Student: How does a small binder grip a helical surface where greasy methionines and aromatic rings lie among charged side chains? That is the problem posed by this VRR-NUC domain containing protein.

The target sequence is: MTLTIKKSFGKVASESMEQIMFVTWMRKTHPSFRIFHIPNGGTRDIRTAARLKTEGVSAGVPDLFIPALALWIEMKRANGGVVSPEQESWIEYLRGYGYVVDVCNGCNRAIEAVQKRMLDVAQEEV

The starting minibinder is: SLEALMAWYPDFKKESGKAFLKALKEEAGEEVTEEDIKEYIKEFDDAAKDFLKNQLAQFKAAQ

Co-folded model of the target and the binder:
């Protein structure tokens, strides 16, 4: 039991580390850009999961959104992570409406995605 | 600039680390041992080092 919980928690913690580092970077470097988290991950008991699903939580929605850049980010641990069918479905849907969706293995990849979007948005306004 | 990155990094690491430890304590409850927490702090320190290494590499590549 404890070993199983520790293994599962370690995967969540690794992904959370990258996400926290990225959000911290955004807030320090680009404080005028709002960023928020869609809490679809983490360990939950079955009652909490059922209630949140009824309240509108949807499997596969990307982790983070930055409205000013129309940018969704799906954060993965630096050395892995699998895009689930639900995630693929959401990515395709969002891209169909003109959003940019990047799957980022680690904080550095997410930073690159933001930097690219900032350049692209700047050129679109010309 | 490189000077700005090196001046900025200690605060970034400190803020990120405090946020991570807070989140870990709030989610872990009593089932995570003190030894587990030390292991996660080490993993965070390694991730922060990798972050800095990659940022420095980007400045070098842009020259």
């Amino acid at each position: 039991m404890t070993l199983t919980i520790k293994k599962s928690f370690g995967k969540v913690a690794s992904e959370s580390m990258e996400q926290i580092m990225f959000v911290t970077w955004m807030r320090k470097t680009h404080p005028s850009f709002r960023i928020f988290h869609i809490p679809n991950g983490g360990t939950r008991d079955i009652r909490t999961a059922a209630r949140l699903k009824t309240e509108g939580v949807s499997a596969g929605v990307p982790d983070l959104f930055i409205p000013a850049l129309a940018l969704w980010i799906e954060m993965k641990r630096a050395n892995g992570g699998v895009v689930s069918p639900e995630q693929e479905s959401w990515i395709e849907y969002l891209r169909g409406y003109g959003y940019v969706v990047d799957v980022c293995n680690g904080c550095n990849r997410a930073i690159e995605a933001v930097q690219k979007r900032m350049l692209d948005v700047a050129q679109e306004e010309v | 600039s490189l000077e700005a990155l090196m001046a900025w990094y200690p605060d970034f690491k400190k803020e990120s680390g405090k946020a991570f430890l807070k989140a870990l304590k709030e989610e872990a409850g009593e089932e995570v041992t003190e030894e587990d927490i030390k292991e996660y702090i080490k993993e965070f320190d390694d991730a922060a080092k990798d972050f800095l290494k990659n940022q420095l590499a980007q400045f070098k590549a842009a020259q």

Tutor: It has to cover the nonpolar patches while giving polar groups a partner or access to water. Here the binder lays two helices against the site. Every structure and outcome we discuss is a computed prediction, untested by experiment. Each mutant is compared with the template, meaning the best design so far, and mutations always refer to the binder.

Student: Is predicted binding preserved with Q55→M?

Tutor: Yes, essentially preserved. Q55, on the second helix, hydrogen bonds to the target's N108. Methionine only grazes that residue, but the binder's N54 picks up a hydrogen bond to it, which may compensate. The template keeps Q55.

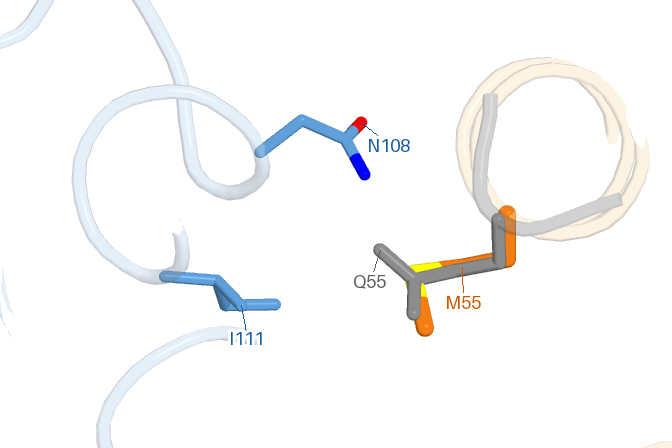
Q55→M near the target's N108 and I111, with the old side chain gray, the new one orange and target residues blue. Dashes in these pictures mark polar contacts in a single prediction; the text goes by what most predictions agree on, which may be fewer bonds.

Student: Does E15→D raise, lower or preserve predicted binding?

Tutor: It lowers it sharply. E15, on the first helix, forms a salt bridge with the target's K28, and the mutant has no reliable docked arrangement. Aspartate keeps the charge but is one carbon shorter, so reach may matter. We keep E15.

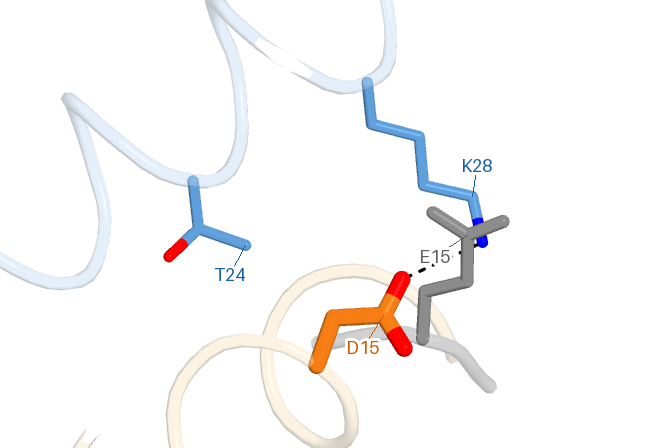
E15→D beside the target's T24 and K28.

Student: Would F12→Y be expected to make the binder stick better?

Tutor: No, predicted binding is much worse. F12 nestles against the target's M21, T24, W25 and K28. With tyrosine the binder cannot be placed confidently, perhaps because the added hydroxyl is crowded or buried without a partner. F12 stays.

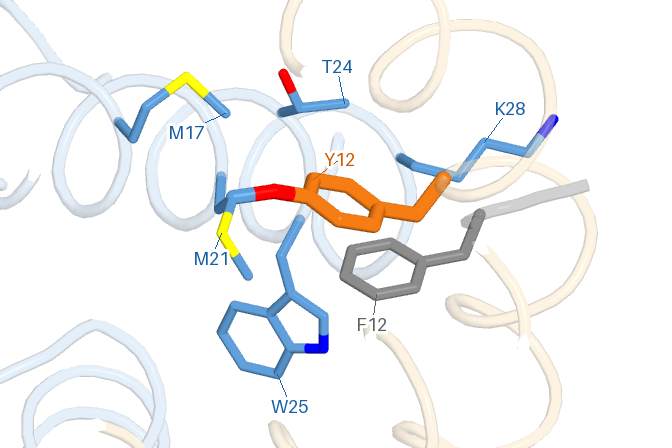
F12→Y among the target's M17, M21, T24, W25 and K28.

Student: Is the effect of F51→V on predicted affinity positive, negative or null?

Tutor: Positive. On the second helix, F51 lies against the target's M21, C107 and I111, and valine retains the first two. The binder's D11 now rests on K28, its A47 on M21, and its D50 backbone hydrogen bonds to N108, although F12, V32 and Y40 lose some contacts. A smaller side chain may let the helices settle differently. This becomes the template.

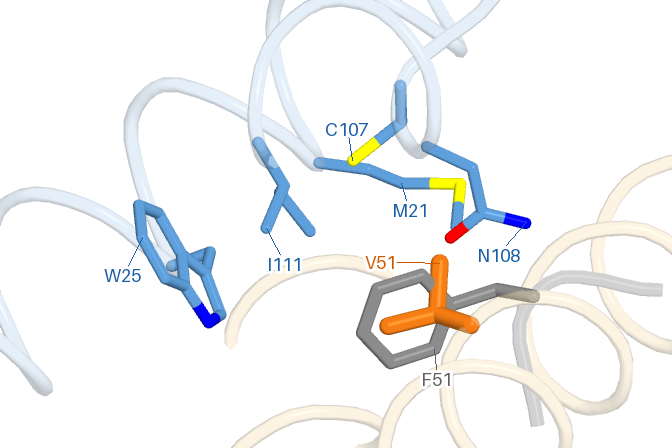
F51→V near the target's M21, C107 and I111.

Student: If I introduce E15→L, does predicted binding go down?

Tutor: Yes, it drops steeply, and no convincing complex emerges. Leucine cannot form the salt bridge to the target's K28. Together with the aspartate result, this suggests the position needs both charge and length, so E15 remains.

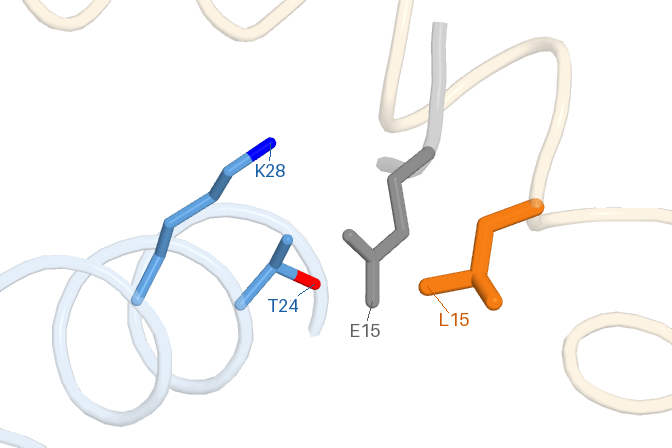
E15→L beside the target's T24 and K28.

Student: Is predicted binding preserved with D11→T, A19→I and A28→S together?

Tutor: No, it is greatly reduced. All three sit on the first helix, where D11 pairs with the target's K28, A19 brushes I20, and A28 rests on F9. Removing a charge, adding a branched residue and making a nonpolar contact polar could each hurt, but without a trustworthy structure or separate mutants, we cannot assign blame. None is kept.

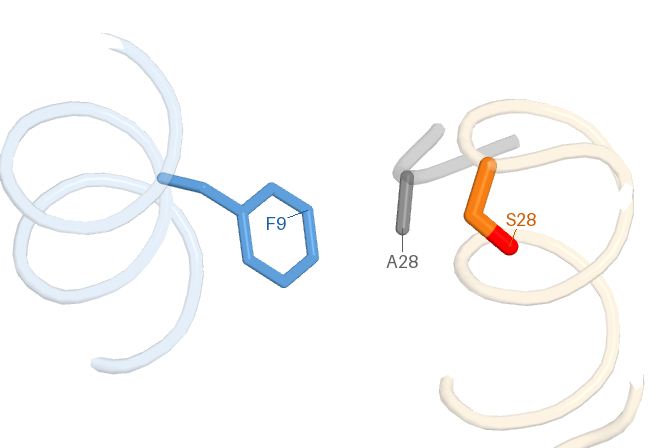
A28→S by the target's F9, with the mutant laid onto the template's pose.

Student: Do D36→E, A48→R and V51→L raise, lower or preserve predicted binding?

Tutor: They lower it greatly, leaving the binder's placement uncertain. Along the second helix, D36 only skims the target's K6 and A48 its M21, while V51 sits against M21 and C107. Larger side chains might crowd the surface near M21, though the three effects cannot be separated. The template stands.

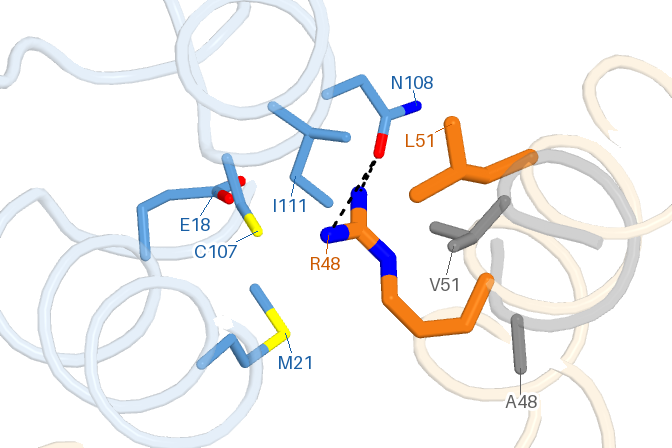
V51→L and A48→R near the target's E18, M21 and C107.

Student: Should F20→M, F44→I and Q58→T make it stick better?

Tutor: No, predicted binding is far worse, with no dependable binding mode. F20 covers the target's A13, M17 and I20, and F44 covers M17 and M21, whereas Q58 lightly meets E112 and Q115. Losing both rings around M17 is a plausible cause, but an unproven one. All three are dropped.

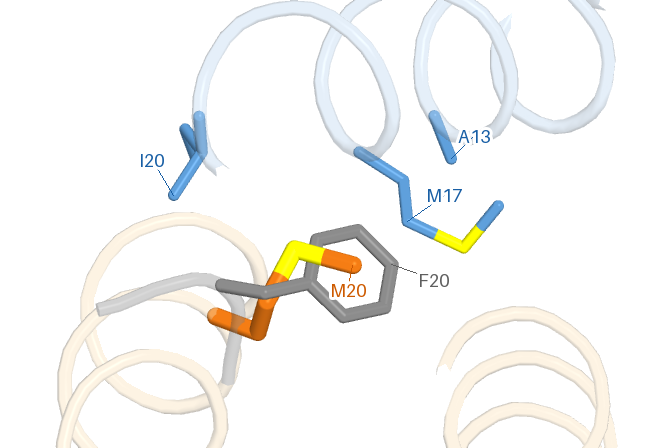
F20→M by the target's A13, M17 and I20, with the mutant laid onto the template's pose.

Student: Is the predicted effect of S16→L positive, negative or null?

Tutor: Strongly negative. S16, on the first helix, tucks against the target's M21 and T24. Leucine might seem suited to a methionine neighbour, yet the mutant finds no clear fit. There is probably too little room, and we retain serine.

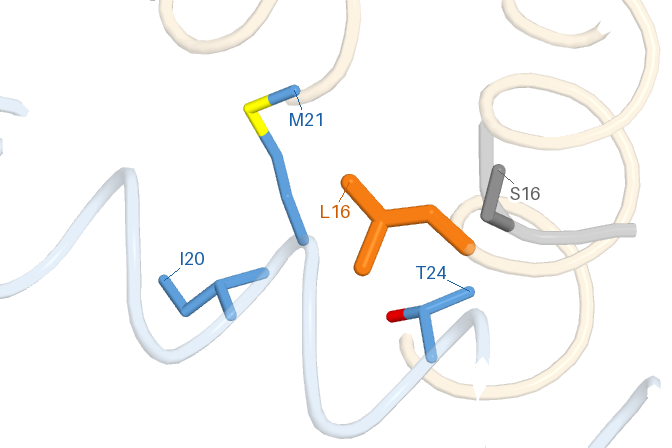
S16→L near the target's I20, M21 and T24.

Student: With F44→M alone, does predicted binding go down?

Tutor: Yes, a long way, and the docking again becomes unreliable. Methionine is nonpolar too, but a flexible chain may not replace a broad, rigid ring against the target's M17 and M21. That would also fit the earlier mutant carrying isoleucine here. F44 stays.

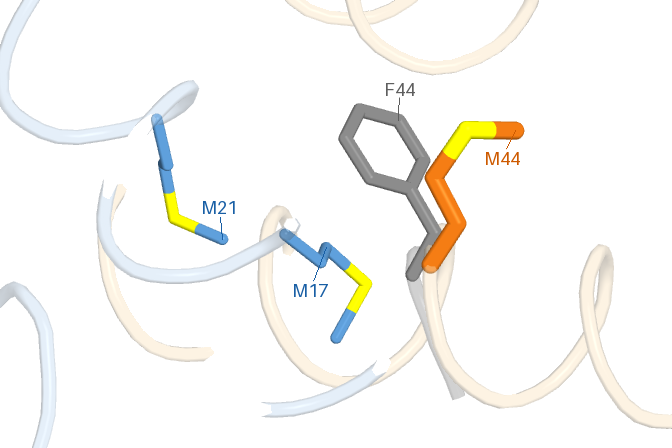
F44→M against the target's M17 and M21.

Student: Does Y40→E preserve predicted binding?

Tutor: It preserves and improves it. Y40, on the second helix, leans on the target's F9, while glutamate lies against A13. The binder's loop residue V32 regains contact with F9 as its A28 loses it. No new salt bridge appears, and these contacts do not really explain the gain. This is the new template.

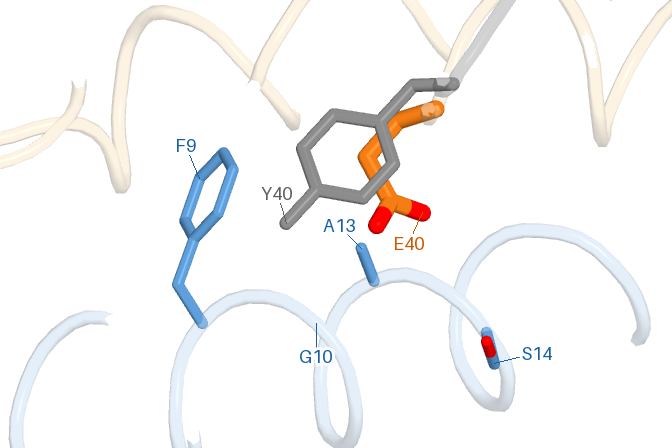
Y40→E near the target's F9, G10, A13 and S14.

Student: Which way does A23→E move predicted binding?

Tutor: Neither way, it is about the same. A23, on the first helix, has only a glancing contact with the target's I20, and glutamate just brushes S16 and I20 there. The position seems peripheral enough to accept a charge without benefit. We keep alanine.

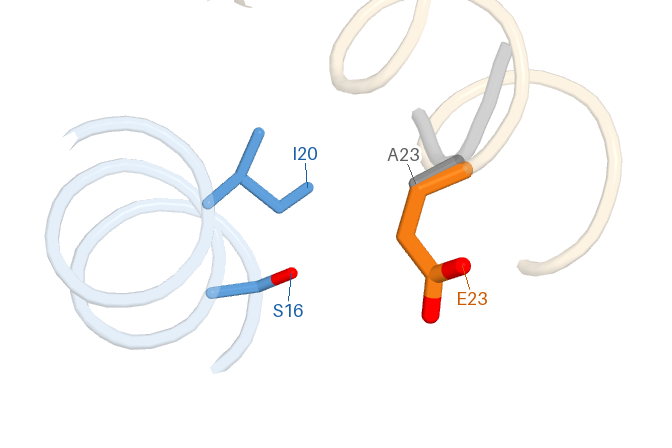
A23→E near the target's S16 and I20.

Student: Is D11→N expected to help it stick?

Tutor: No, it makes predicted binding worse. D11 lies against the target's K28 and forms a salt bridge with it, whereas asparagine hardly reaches it. The two side chains are similar in size, so the missing charge is the likely reason. D11 is retained.

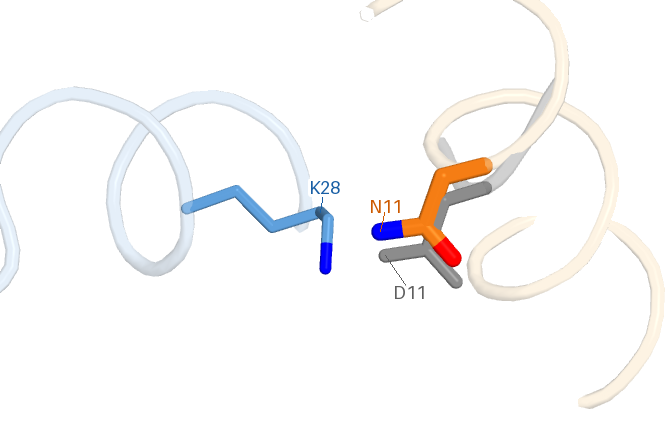
D11→N beside the target's K28.

Student: What effect does W8→F have on predicted affinity?

Tutor: A large negative one. W8, early in the first helix, presses on the target's W25 and K28. The smaller ring may cover them less well, but there is no credible complex to inspect. The template is unchanged.

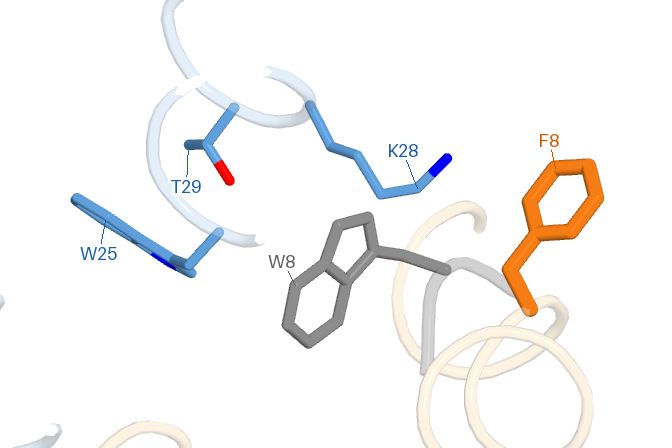
W8→F by the target's W25, K28 and T29, with the mutant laid onto the template's pose.

Student: If I combine A19→L, E27→L and N54→F, does predicted binding go down?

Tutor: No, it goes up. A19 and E27 scarcely met the target, but L19 now lies on its I20, and L27 on its F9 and V12. F54 extends the old contact with N108 to I111 and E112, while the binder's D11 loses its packing against K28. Covering more nonpolar surface probably helps, though no single mutation can take the credit. All three enter the template.

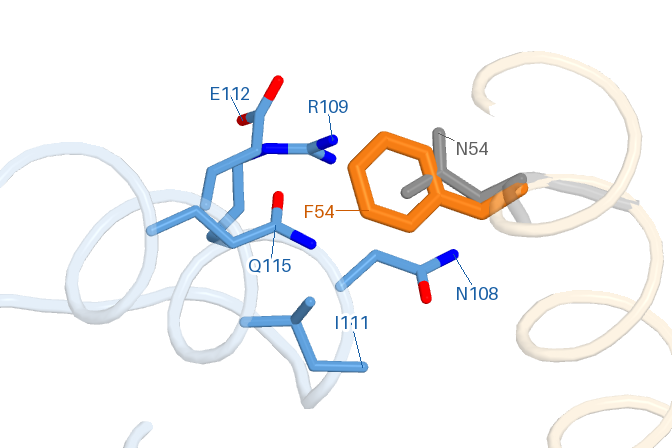
N54→F near the target's N108, I111 and E112.

Student: On this template, is predicted binding preserved with W8→F?

Tutor: No, it is again severely reduced. Here W8 rests on the target's W25, and with phenylalanine the binder has no well-defined position. The added nonpolar contacts apparently cannot offset the swap, so it is not adopted.

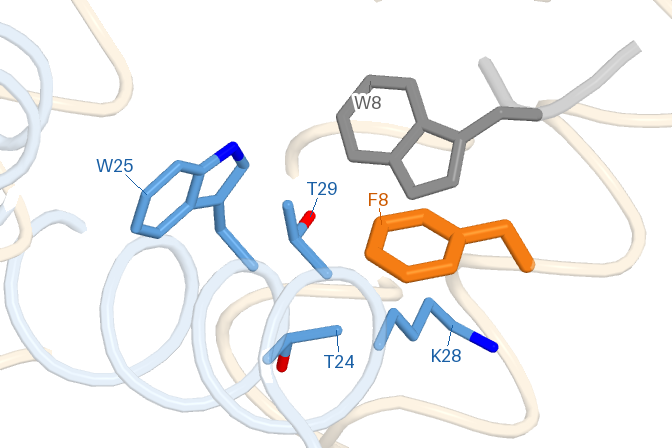
W8→F by the target's T24, W25, K28 and T29, with the mutant laid onto the template's pose.

Student: Do W8→F, D50→S and K53→D together raise, lower or preserve predicted binding?

Tutor: They raise it. F8 now meets the target's W25, K28 and T29. S50 keeps the backbone hydrogen bond to N108 and adds another through its side chain, while position 53 makes no lasting target contact before or after. The binder's Q55 gains contact with W25, and its F20, E31 and V32 lose contacts with I20, I5 and F9, respectively. Since W8→F alone fares badly, one or both companions must change the outcome, possibly through the extra bond to N108. All three are carried forward.

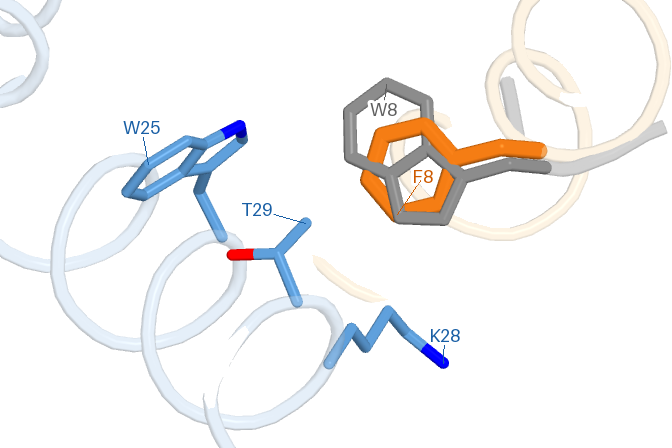
W8→F against the target's W25, K28 and T29.

Student: Which design is best overall?

Tutor: That last one, which has a confidently modelled interface and is predicted to bind far better than the start. It carries W8→F, A19→L, E27→L, Y40→E, D50→S, F51→V, K53→D and N54→F.

Its sequence is: SLEALMAFYPDFKKESGKLFLKALKELAGEEVTEEDIKEEIKEFDDAAKSVLDFQLAQFKAAQ

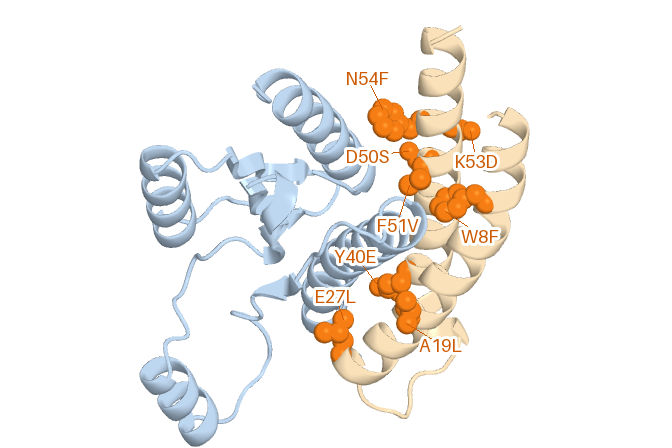
The final complex, with the target pale blue, the binder pale orange and side chains that differ from the start as orange spheres.

Student: So what does this target want from a binder?

Tutor: The predictions favor a closely fitted nonpolar centre, with the binder's F12, F20 and F44 over the target's M17, M21 and W25, beside a small residue at binder position 16 and valine at 51. The target's K28 is best served by two acids, D11 and the longer E15.

Toward the edges, the favored design puts leucine against the target's F9 and V12, phenylalanine against I111, and serine by N108, although these arrived in groups. Glutamate does better than tyrosine at binder position 40. Position 8 takes tryptophan, or phenylalanine when accompanied by S50 and D53.

The predictions argue against neutralizing either acid, shortening E15, adding a hydroxyl to F12, putting leucine at 16 or giving up the ring at 44. Even conservative swaps can be costly at these positions.